Scientist: The target is a HEAT repeat domain-containing protein from Streptomyces.

Target sequence: MTKNRRQSGKSDLVGLPHYQALLDGTDWASLATVCGTGESLPAALTRLLAPDPAVREDAARNALKEVTHQNTIYEATVPVALYIAAILNQPDITAGDFGLDSAAPSRRPTLVSLLVWLSDTAYDADDECVALGERHYGERFLHEYEEMRAFRDLRPAIFSAVQPLLGHDQGRG

Starting minibinder: MSEITRPAWSVFIALFSDDFSDEELDIIRAFASGDPDAEDKFEDFYEENEEKIEEIFERVDSR

Co-folded model of the target and the binder:
């Protein structure tokens, strides 16, 4: 069944919840990460919004390393990706991260690291990876890999968050 | 703006890599990686493929 783009019954899949609601509504301690569970993630994800670029960069490194290992999608990967997409929709956050009018600007925008992580993670869950998994583990590979299915279901929301950023570098004008 | 736009295109191709040929993906990857020499080729790619890109946007919006 195809839904039109204004269907309210799918707003959470197409529209992004506010990032604070995602933090408050997720049981991070129940979610598997690379080496444990995600109880440290809320603090790191909150610090992604800190005014100091060094704090943001450290927070990104600490948060993303918990969900980045050997092309694997973890349970915590899903709400981390959703949180990142939700903050990408915030103009105050994206504008502040670029500091473009400063005489000595910070040239390490955390949002670049987040976009690179989203890209790498999307490759880890793409159709090629599913086909490879099916060849090695059987036709039910994706069916049994709940967190990969959940991430793949987020791809429209991730694209919606990224879409406004695609046109800023067009120099044709 | 160019610092975030290029990695945004990395996300785009990761989400829609099956919609493009290997040659087209190489063009987008060069641009996305920050290669300053890739901009003209990427602009040509965008113009040649604008309808295809818009169809992808419409496909996402209809979900």
């Amino acid at each position: 069944m195809t839904k039109n783009r204004r269907q309210s019954g799918k707003s959470d899949l197409v529209g992004l919840p506010h990032y604070q609601a995602l933090l408050d509504g997720t049981d991070w301690a129940s979610l598997a990460t690379v080496c444990g569970t995600g109880e440290s993630l809320p603090a790191a994800l909150t610090r992604l919004l800190a005014p100091d670029p060094a704090v943001r960069e450290d927070a990104a490194r600490n948060a993303l390393k918990e969900v980045t290992h050997q092309n694997t999608i973890y349970e915590a990967t899903v709400p981390v990706a959703l949180y990142i997409a939700a903050i990408l929709n915030q103009p105050d956050i994206t504008a502040g991260d670029f500091g473009l009018d400063s005489a000595a600007p910070s040239r390490r925008p955390t949002l670049v690291s987040l976009l690179v992580w989203l890209s790498d993670t999307a490759y880890d869950a793409d159709d090629e990876c599913v086909a490879l998994g099916e060849r090695h583990y059987g036709e039910r590979f994706l069916h049994e890999y709940e967190e990969m299915r959940a991430f793949r279901d987020l791809r429209p929301a991730i694209f919606s968050a990224v879409q406004p950023l695609l046109g800023h570098d067009q120099g044709r004008g | 703006m160019s610092e975030i736009t290029r990695p945004a295109w990395s996300v785009f191709i990761a989400l829609f890599s099956d919609d493009f040929s290997d040659e087209e993906l190489d063009i987008i990857r060069a641009f996305a990686s920050g290669d300053p020499d890739a901009e003209d080729k990427f602009e040509d790619f965008y113009e040649e493929n604008e309808e295809k890109i818009e169809e992808i946007f419409e496909r996402v919006d209809s979900r």

Colleague: All structures and effects here come from comparing computed models, not from measurements.

Scientist: Ala14, in the binder's first helix, rests against the target's Ser119 and Tyr123. What does Ala14Leu do to binding?

Colleague: It is predicted to weaken binding, and no reliable pose emerges. Leucine may be too bulky there. The starting design remains the current lead.

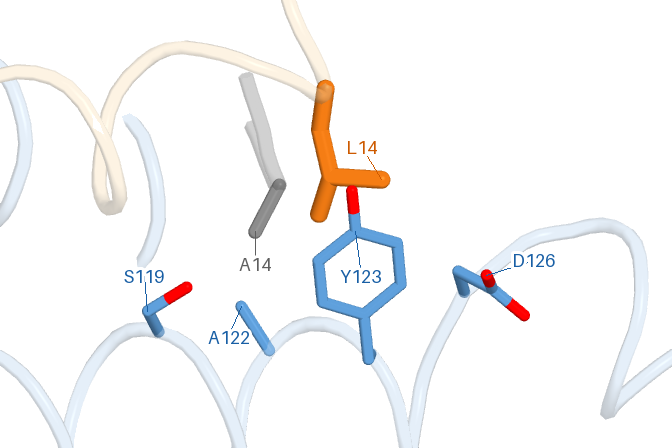
Ala14Leu near the target's Ser119 and Tyr123, with the old side chain gray, the new one orange and target residues blue. The close-ups each come from a single predicted structure, whose polar contacts are dashed; a bond that most other predictions lack is treated as absent in the text.

Scientist: Binder Ala8 touches the target's Leu165, and binder Asp18 lies near its Asp127. Does Ala8Tyr+Asp18Tyr improve complementarity?

Colleague: No, predicted binding is far worse, with no dependable placement. A large ring could crowd either site, but the effects can't be separated.

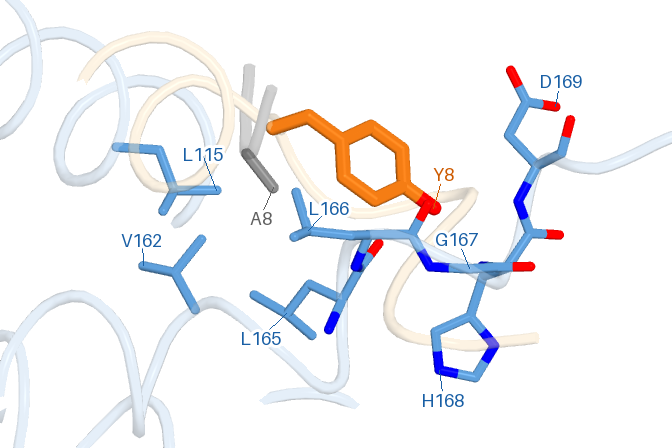
Ala8Tyr, overlaid on the earlier pose, near the target's Leu115, Val162, Leu165 and Leu166.

Scientist: Binder Ile13 grazes the target's Tyr123, which Ala14 also touches. Does Ile13Asp+Ala14Asn make a weaker binder?

Colleague: Yes, much weaker in the prediction, and the pose is uncertain. Aspartate favors helices poorly and might be responsible, though neither substitution is isolated.

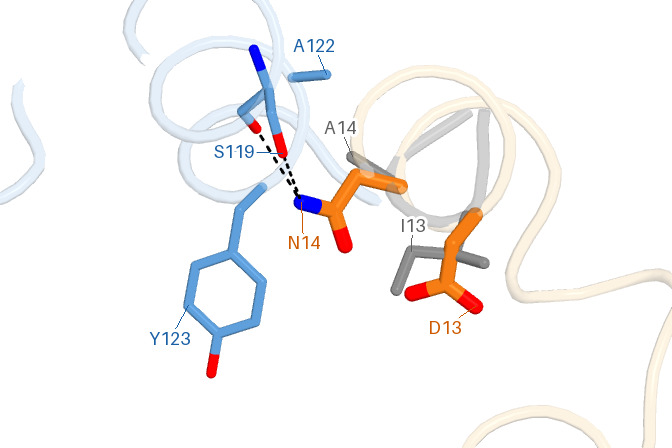
Ile13Asp+Ala14Asn beside the target's Ser119, Ala122 and Tyr123.

Scientist: Binder Asp18 faces the like charge of the target's Asp127, while terminal Arg63 only brushes its Val14. Is Asp18Ser+Arg63Gln a gain-of-affinity pair?

Colleague: Yes, predicted affinity improves, making this the current lead. Ser18 hydrogen-bonds to Asp127, and Gln63 skims the target's Pro156. Binder Ser10 also gains a hydrogen bond to the target's Ser119. Replacing repulsion with a hydrogen bond is the likely benefit, although the substitutions come together.

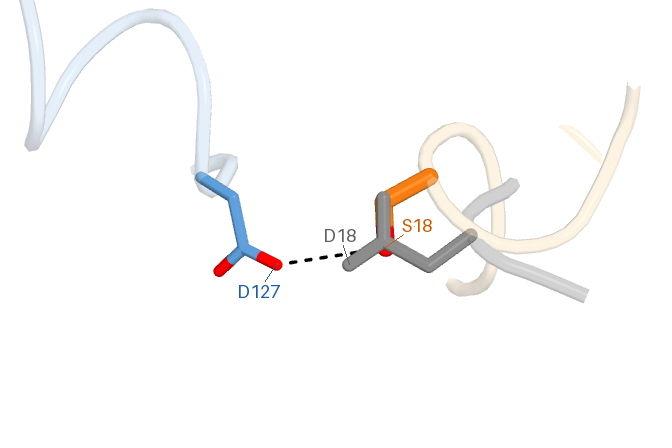
Asp18Ser beside the target's Asp127.

Scientist: Ile4, early in the binder's first helix, meets the target's Leu111. What does Ile4Val do?

Colleague: Nothing notable; predicted binding holds steady, so we keep isoleucine. Valine touches the target's Leu111, Leu115 and Leu165, suggesting that either branched hydrophobic residue suits this patch.

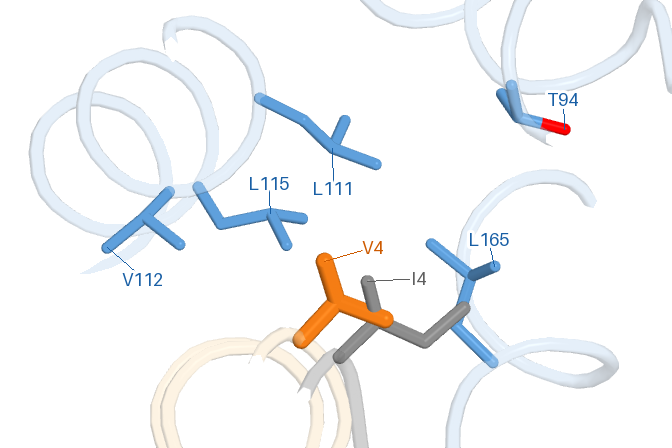
Ile4Val among the target's Leu111, Val112, Leu115 and Leu165.

Scientist: Phe42 and Glu47, in the binder's third helix, have no lasting target contacts. Does Phe42Asn+Glu47Gln improve the fit?

Colleague: No, modelled binding worsens, and the pair is dropped. Neither new residue engages the target. Elsewhere, binder Tyr46 reaches the target's His168, while Ser10 loses a hydrogen bond to Ser119. The contacts give no clear explanation; losing phenylalanine might loosen the binder's fold.

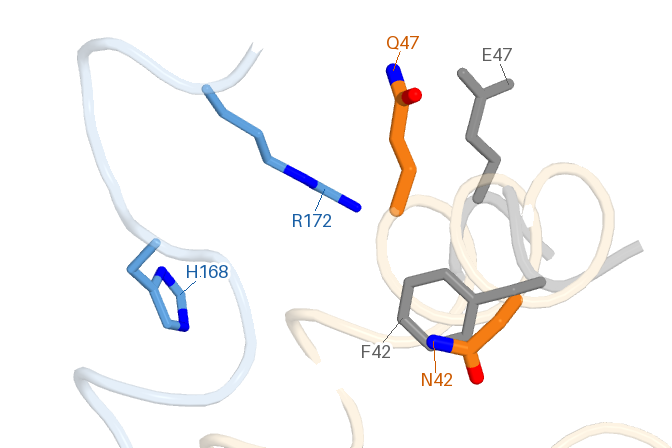
Phe42Asn+Glu47Gln with the target's His168 and Arg172.

Scientist: Binder Ile4 lies against the target's Leu111, and Glu43 has no regular partner. Does Ile4Lys+Glu43Gln weaken binding?

Colleague: Yes, it is predicted to, so the lead stands. Lys4 touches the target's Leu111 and Leu165 and hydrogen-bonds to its Thr94 backbone, while Gln43 stays unengaged. A charge among leucines may cost more than that bond repays.

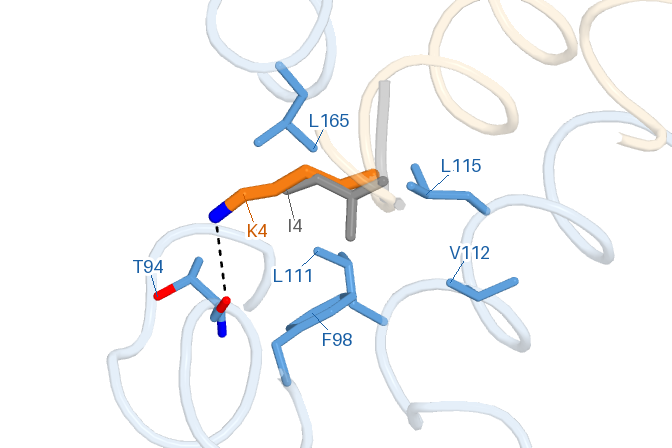
Ile4Lys near the target's Thr94, Leu111 and Leu165.

Scientist: Binder Trp9 lies on the target's Leu166 and hydrogen-bonds to its backbone. Is Trp9Ser a gain-of-affinity substitution?

Colleague: No, predicted affinity falls sharply, leaving no trustworthy pose. Serine probably can't replace an indole that offers both a broad nonpolar face and a hydrogen-bond donor.

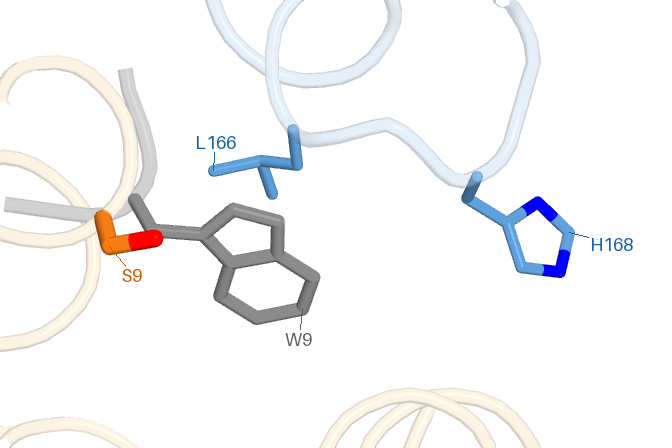
Trp9Ser beside the target's Leu166 and His168.

Scientist: Binder Glu43 has no consistent contact with the target. What does reversing its charge with Glu43Arg do?

Colleague: Predicted binding is about the same, and glutamate stays. Arginine finds no steady partner either, so charge here seems to matter little in this design.

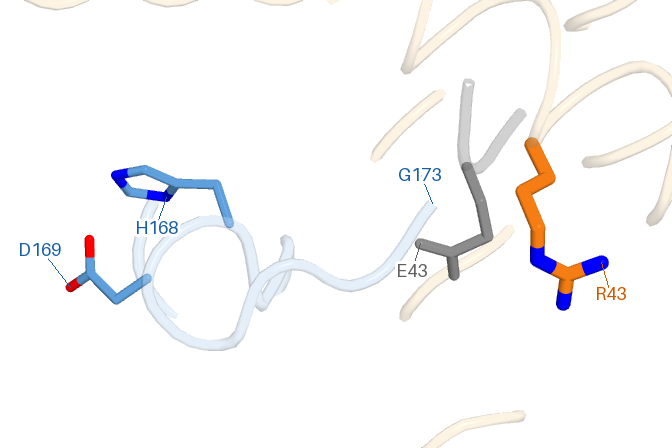
Glu43Arg near the target's His168 and Asp169.

Scientist: Binder Met1 sits free of the target, while Ala14 meets its Ser119 and Tyr123. Does Met1Tyr+Ala14Leu improve complementarity?

Colleague: No, computed binding is far worse. Tyr1 stays free and Leu14 keeps alanine's neighbors, but binder Ser10 loses its backbone hydrogen bond to Ser119. Since Ala14Leu also hurt alone, leucine may be nudging the helix away.

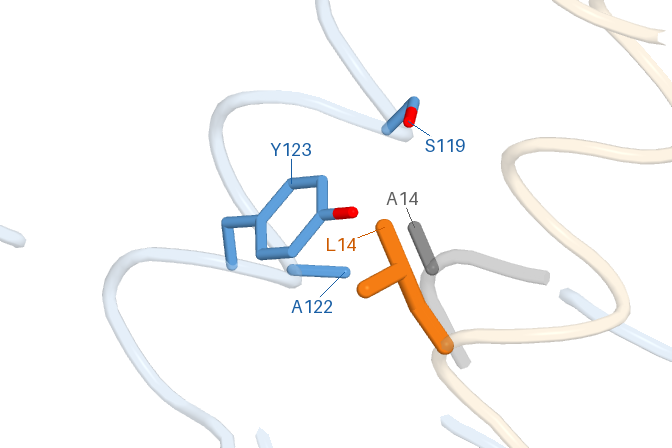
Ala14Leu against the target's Ser119, Ala122 and Tyr123.

Scientist: Binder Ala8 contacts the target's Leu165, and Leu15 nestles against its Arg155, Ile158 and Phe159. Does Ala8Val+Leu15Pro make a weaker binder?

Colleague: Yes, far weaker by prediction, with no settled pose. Proline lacks the backbone hydrogen a helix needs and probably distorts this one, though valine could contribute.

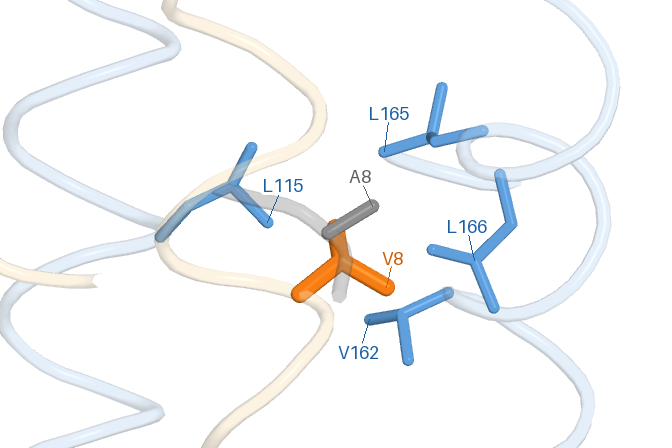
Ala8Val near the target's Leu115, Val162, Leu165 and Leu166.

Scientist: Binder Ser17 lightly touches the target's Tyr123 and Asp126. Does Ser17Ile gain affinity?

Colleague: No, predicted affinity drops greatly, and the binder can't be placed reliably. A branched, greasy side chain may fit badly at this polar edge.

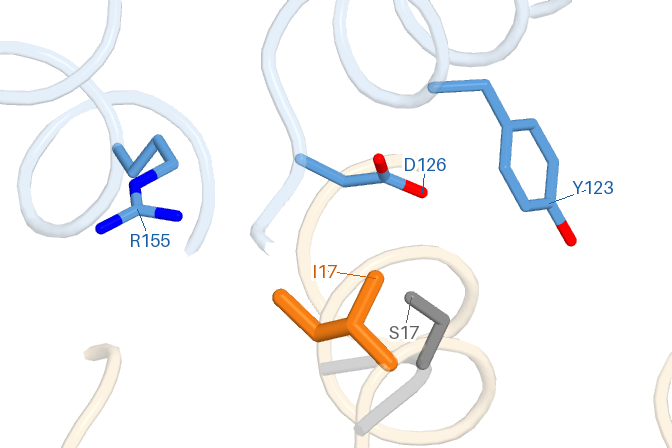
Ser17Ile, overlaid on the earlier pose, near the target's Tyr123, Asp126 and Arg155.

Scientist: Binder Ser10 hydrogen-bonds to the target's Ser119 through both backbone and side chain. What does Ser10Gly do?

Colleague: It greatly strengthens predicted binding and becomes the current lead. Only the backbone bond remains, so lost and gained bonds don't explain it. Removing the side chain may let the helix sit closer.

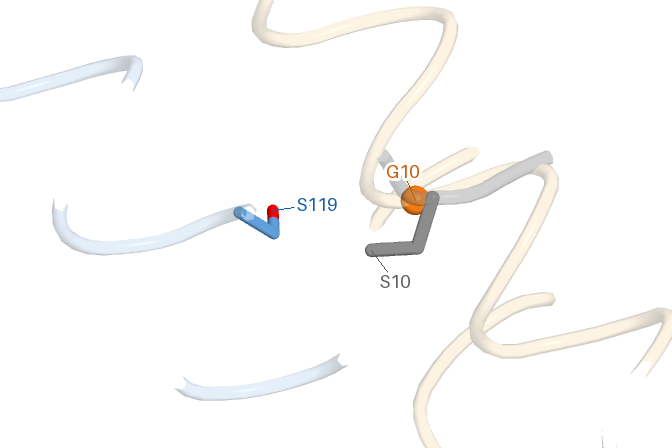
Ser10Gly beside the target's Ser119.

Scientist: Now binder Gly10 bonds to the target's Ser119, and Ile13 grazes its Tyr123. Does Gly10Ser+Ile13Leu improve the fit?

Colleague: No, modelled binding worsens greatly, so glycine stays. Serine regains its side-chain bond and Leu13 settles against Tyr123, but hydrogen bonds from binder Thr5 to the target's Leu165 and from Ser17 to its Asp126 disappear. Given the previous step, restoring serine probably explains much of the loss.

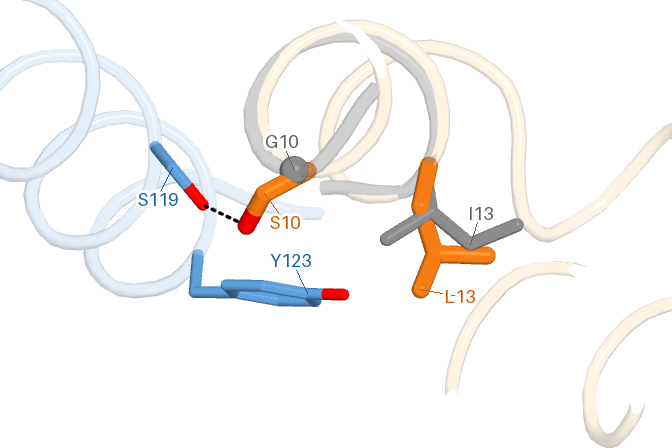
Gly10Ser+Ile13Leu beside the target's Ser119 and Tyr123.

Scientist: Binder Ala14 meets the target's Ser119 and Tyr123, Leu15 its Arg155, Ile158 and Phe159, and Ser17 touches Tyr123 and bonds to Asp126. Does Ala14Asn+Leu15Met+Ser17Lys weaken binding?

Colleague: Yes, in the prediction, and the lead is unchanged. Asn14 hydrogen-bonds to Ser119, Met15 trades Phe159 for the target's Ala122, and Lys17 forms salt bridges with its Asp126 and Glu128. However, binder Ser18 loses Asp127 and Arg29 leaves Tyr123. Those losses may outweigh the new bonds.

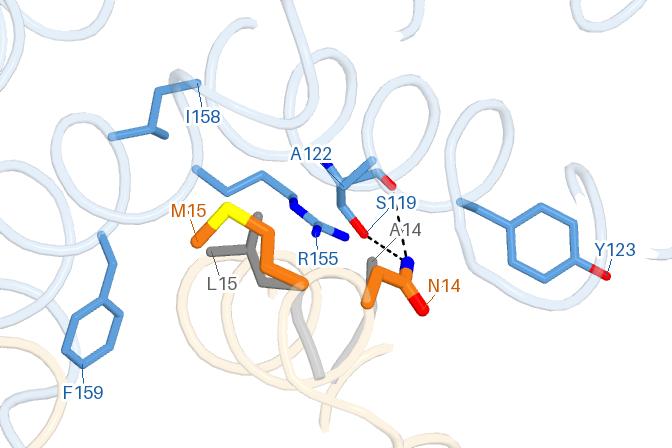
Ala14Asn+Leu15Met among the target's Ser119, Ala122, Tyr123, Arg155, Ile158 and Phe159.

Scientist: With binder Leu15 against the target's Arg155, Ile158 and Phe159, is Leu15Met alone a gain-of-affinity substitution?

Colleague: No, it reduces predicted affinity and isn't kept. Methionine has the same neighbors, but binder Phe12 loses the target's Leu166. The more flexible chain may seat the helix less firmly in this setting.

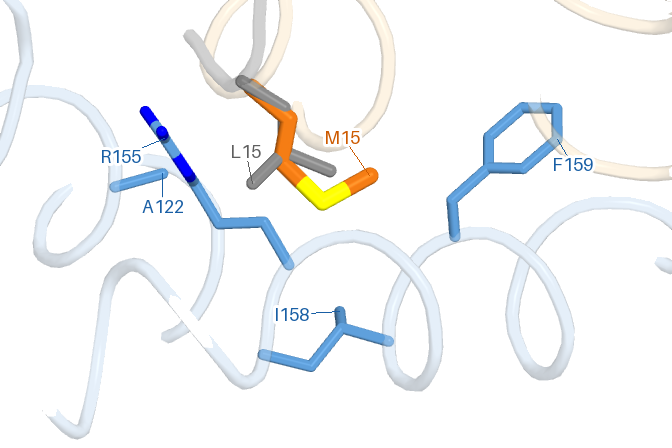
Leu15Met near the target's Ala122, Arg155, Ile158 and Phe159.

Scientist: Binder Ala14 and Leu15 have those same partners, and Lys52, in the third helix, has no steady one. What does Ala14Asn+Leu15Met+Lys52His do?

Colleague: It strengthens predicted binding and becomes the current lead. Asn14 hydrogen-bonds to the backbone and side chain of the target's Ser119 and touches its Ala122 and Tyr123. Met15 adds Ala122 while keeping Phe159. His52 stays unengaged, but binder Glu43 now bonds to the target's His168.

Since methionine alone hurt, Asn14 plausibly helps, repaying its size with hydrogen bonds that leucine's side chain can't make. That would cast suspicion on Asp13 and Lys17 in the earlier asparagine variants, though neither Asn14 nor His52 is isolated.

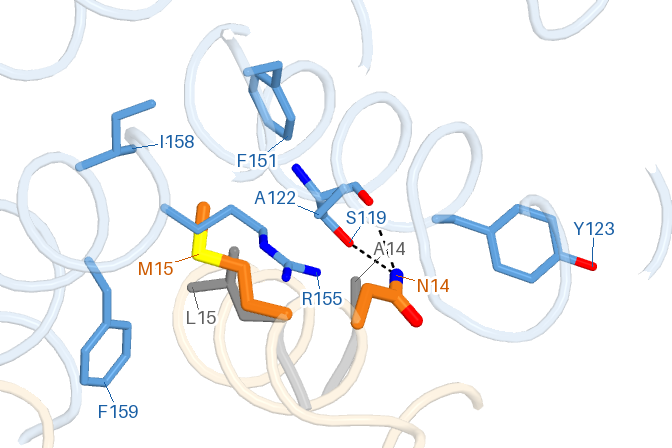
Ala14Asn+Leu15Met with the target's Ser119, Ala122, Tyr123, Arg155, Ile158 and Phe159.

Scientist: Which design is best overall?

Colleague: That one, carrying Ser10Gly+Ala14Asn+Leu15Met+Asp18Ser+Lys52His+Arg63Gln. It is predicted to bind far better than the start, with a confidently modelled interface.

Final sequence: MSEITRPAWGVFINMFSSDFSDEELDIIRAFASGDPDAEDKFEDFYEENEEHIEEIFERVDSQ

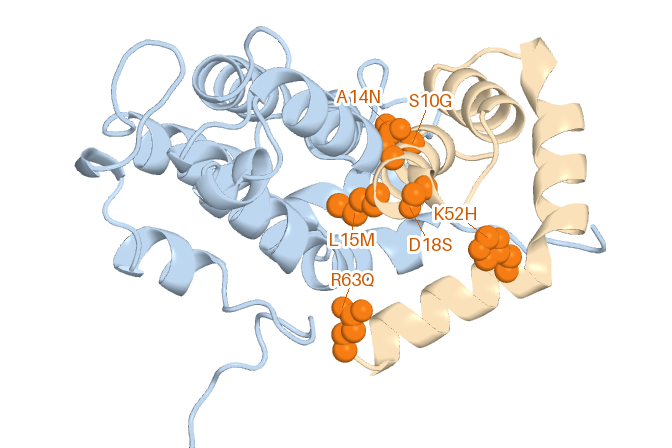
The whole final complex, with the target pale blue, the binder pale orange and side chains that differ from the start as orange spheres.

Scientist: What does this target want from a binder?

Colleague: The predictions favor a helix with a nonpolar face against the target's Leu111, Leu115, Phe159, Val162, Leu165 and Leu166. On the binder, that means isoleucine or valine at 4, small alanine at 8, and tryptophan at 9 bonding to Leu166's backbone. Pro7, Val11, Phe12 and Phe16 complete that face, supported by Phe57 and Val60 from the third helix, though these go untested.

Near the target's Ser119, the models prefer glycine at binder position 10. Asparagine at 14 and methionine at 15 are favored together, alongside His52; otherwise leucine does better at 15. By the target's Asp126 and Asp127, small neutral serines suit 17 and 18.

The predictions argue against leucine at 14, isoleucine at 17 and serine at 9. Less certainly, they disfavor bulk at 8, lysine at 4 or 17, aspartate at 13, proline at 15 and an acid facing the target's Asp127.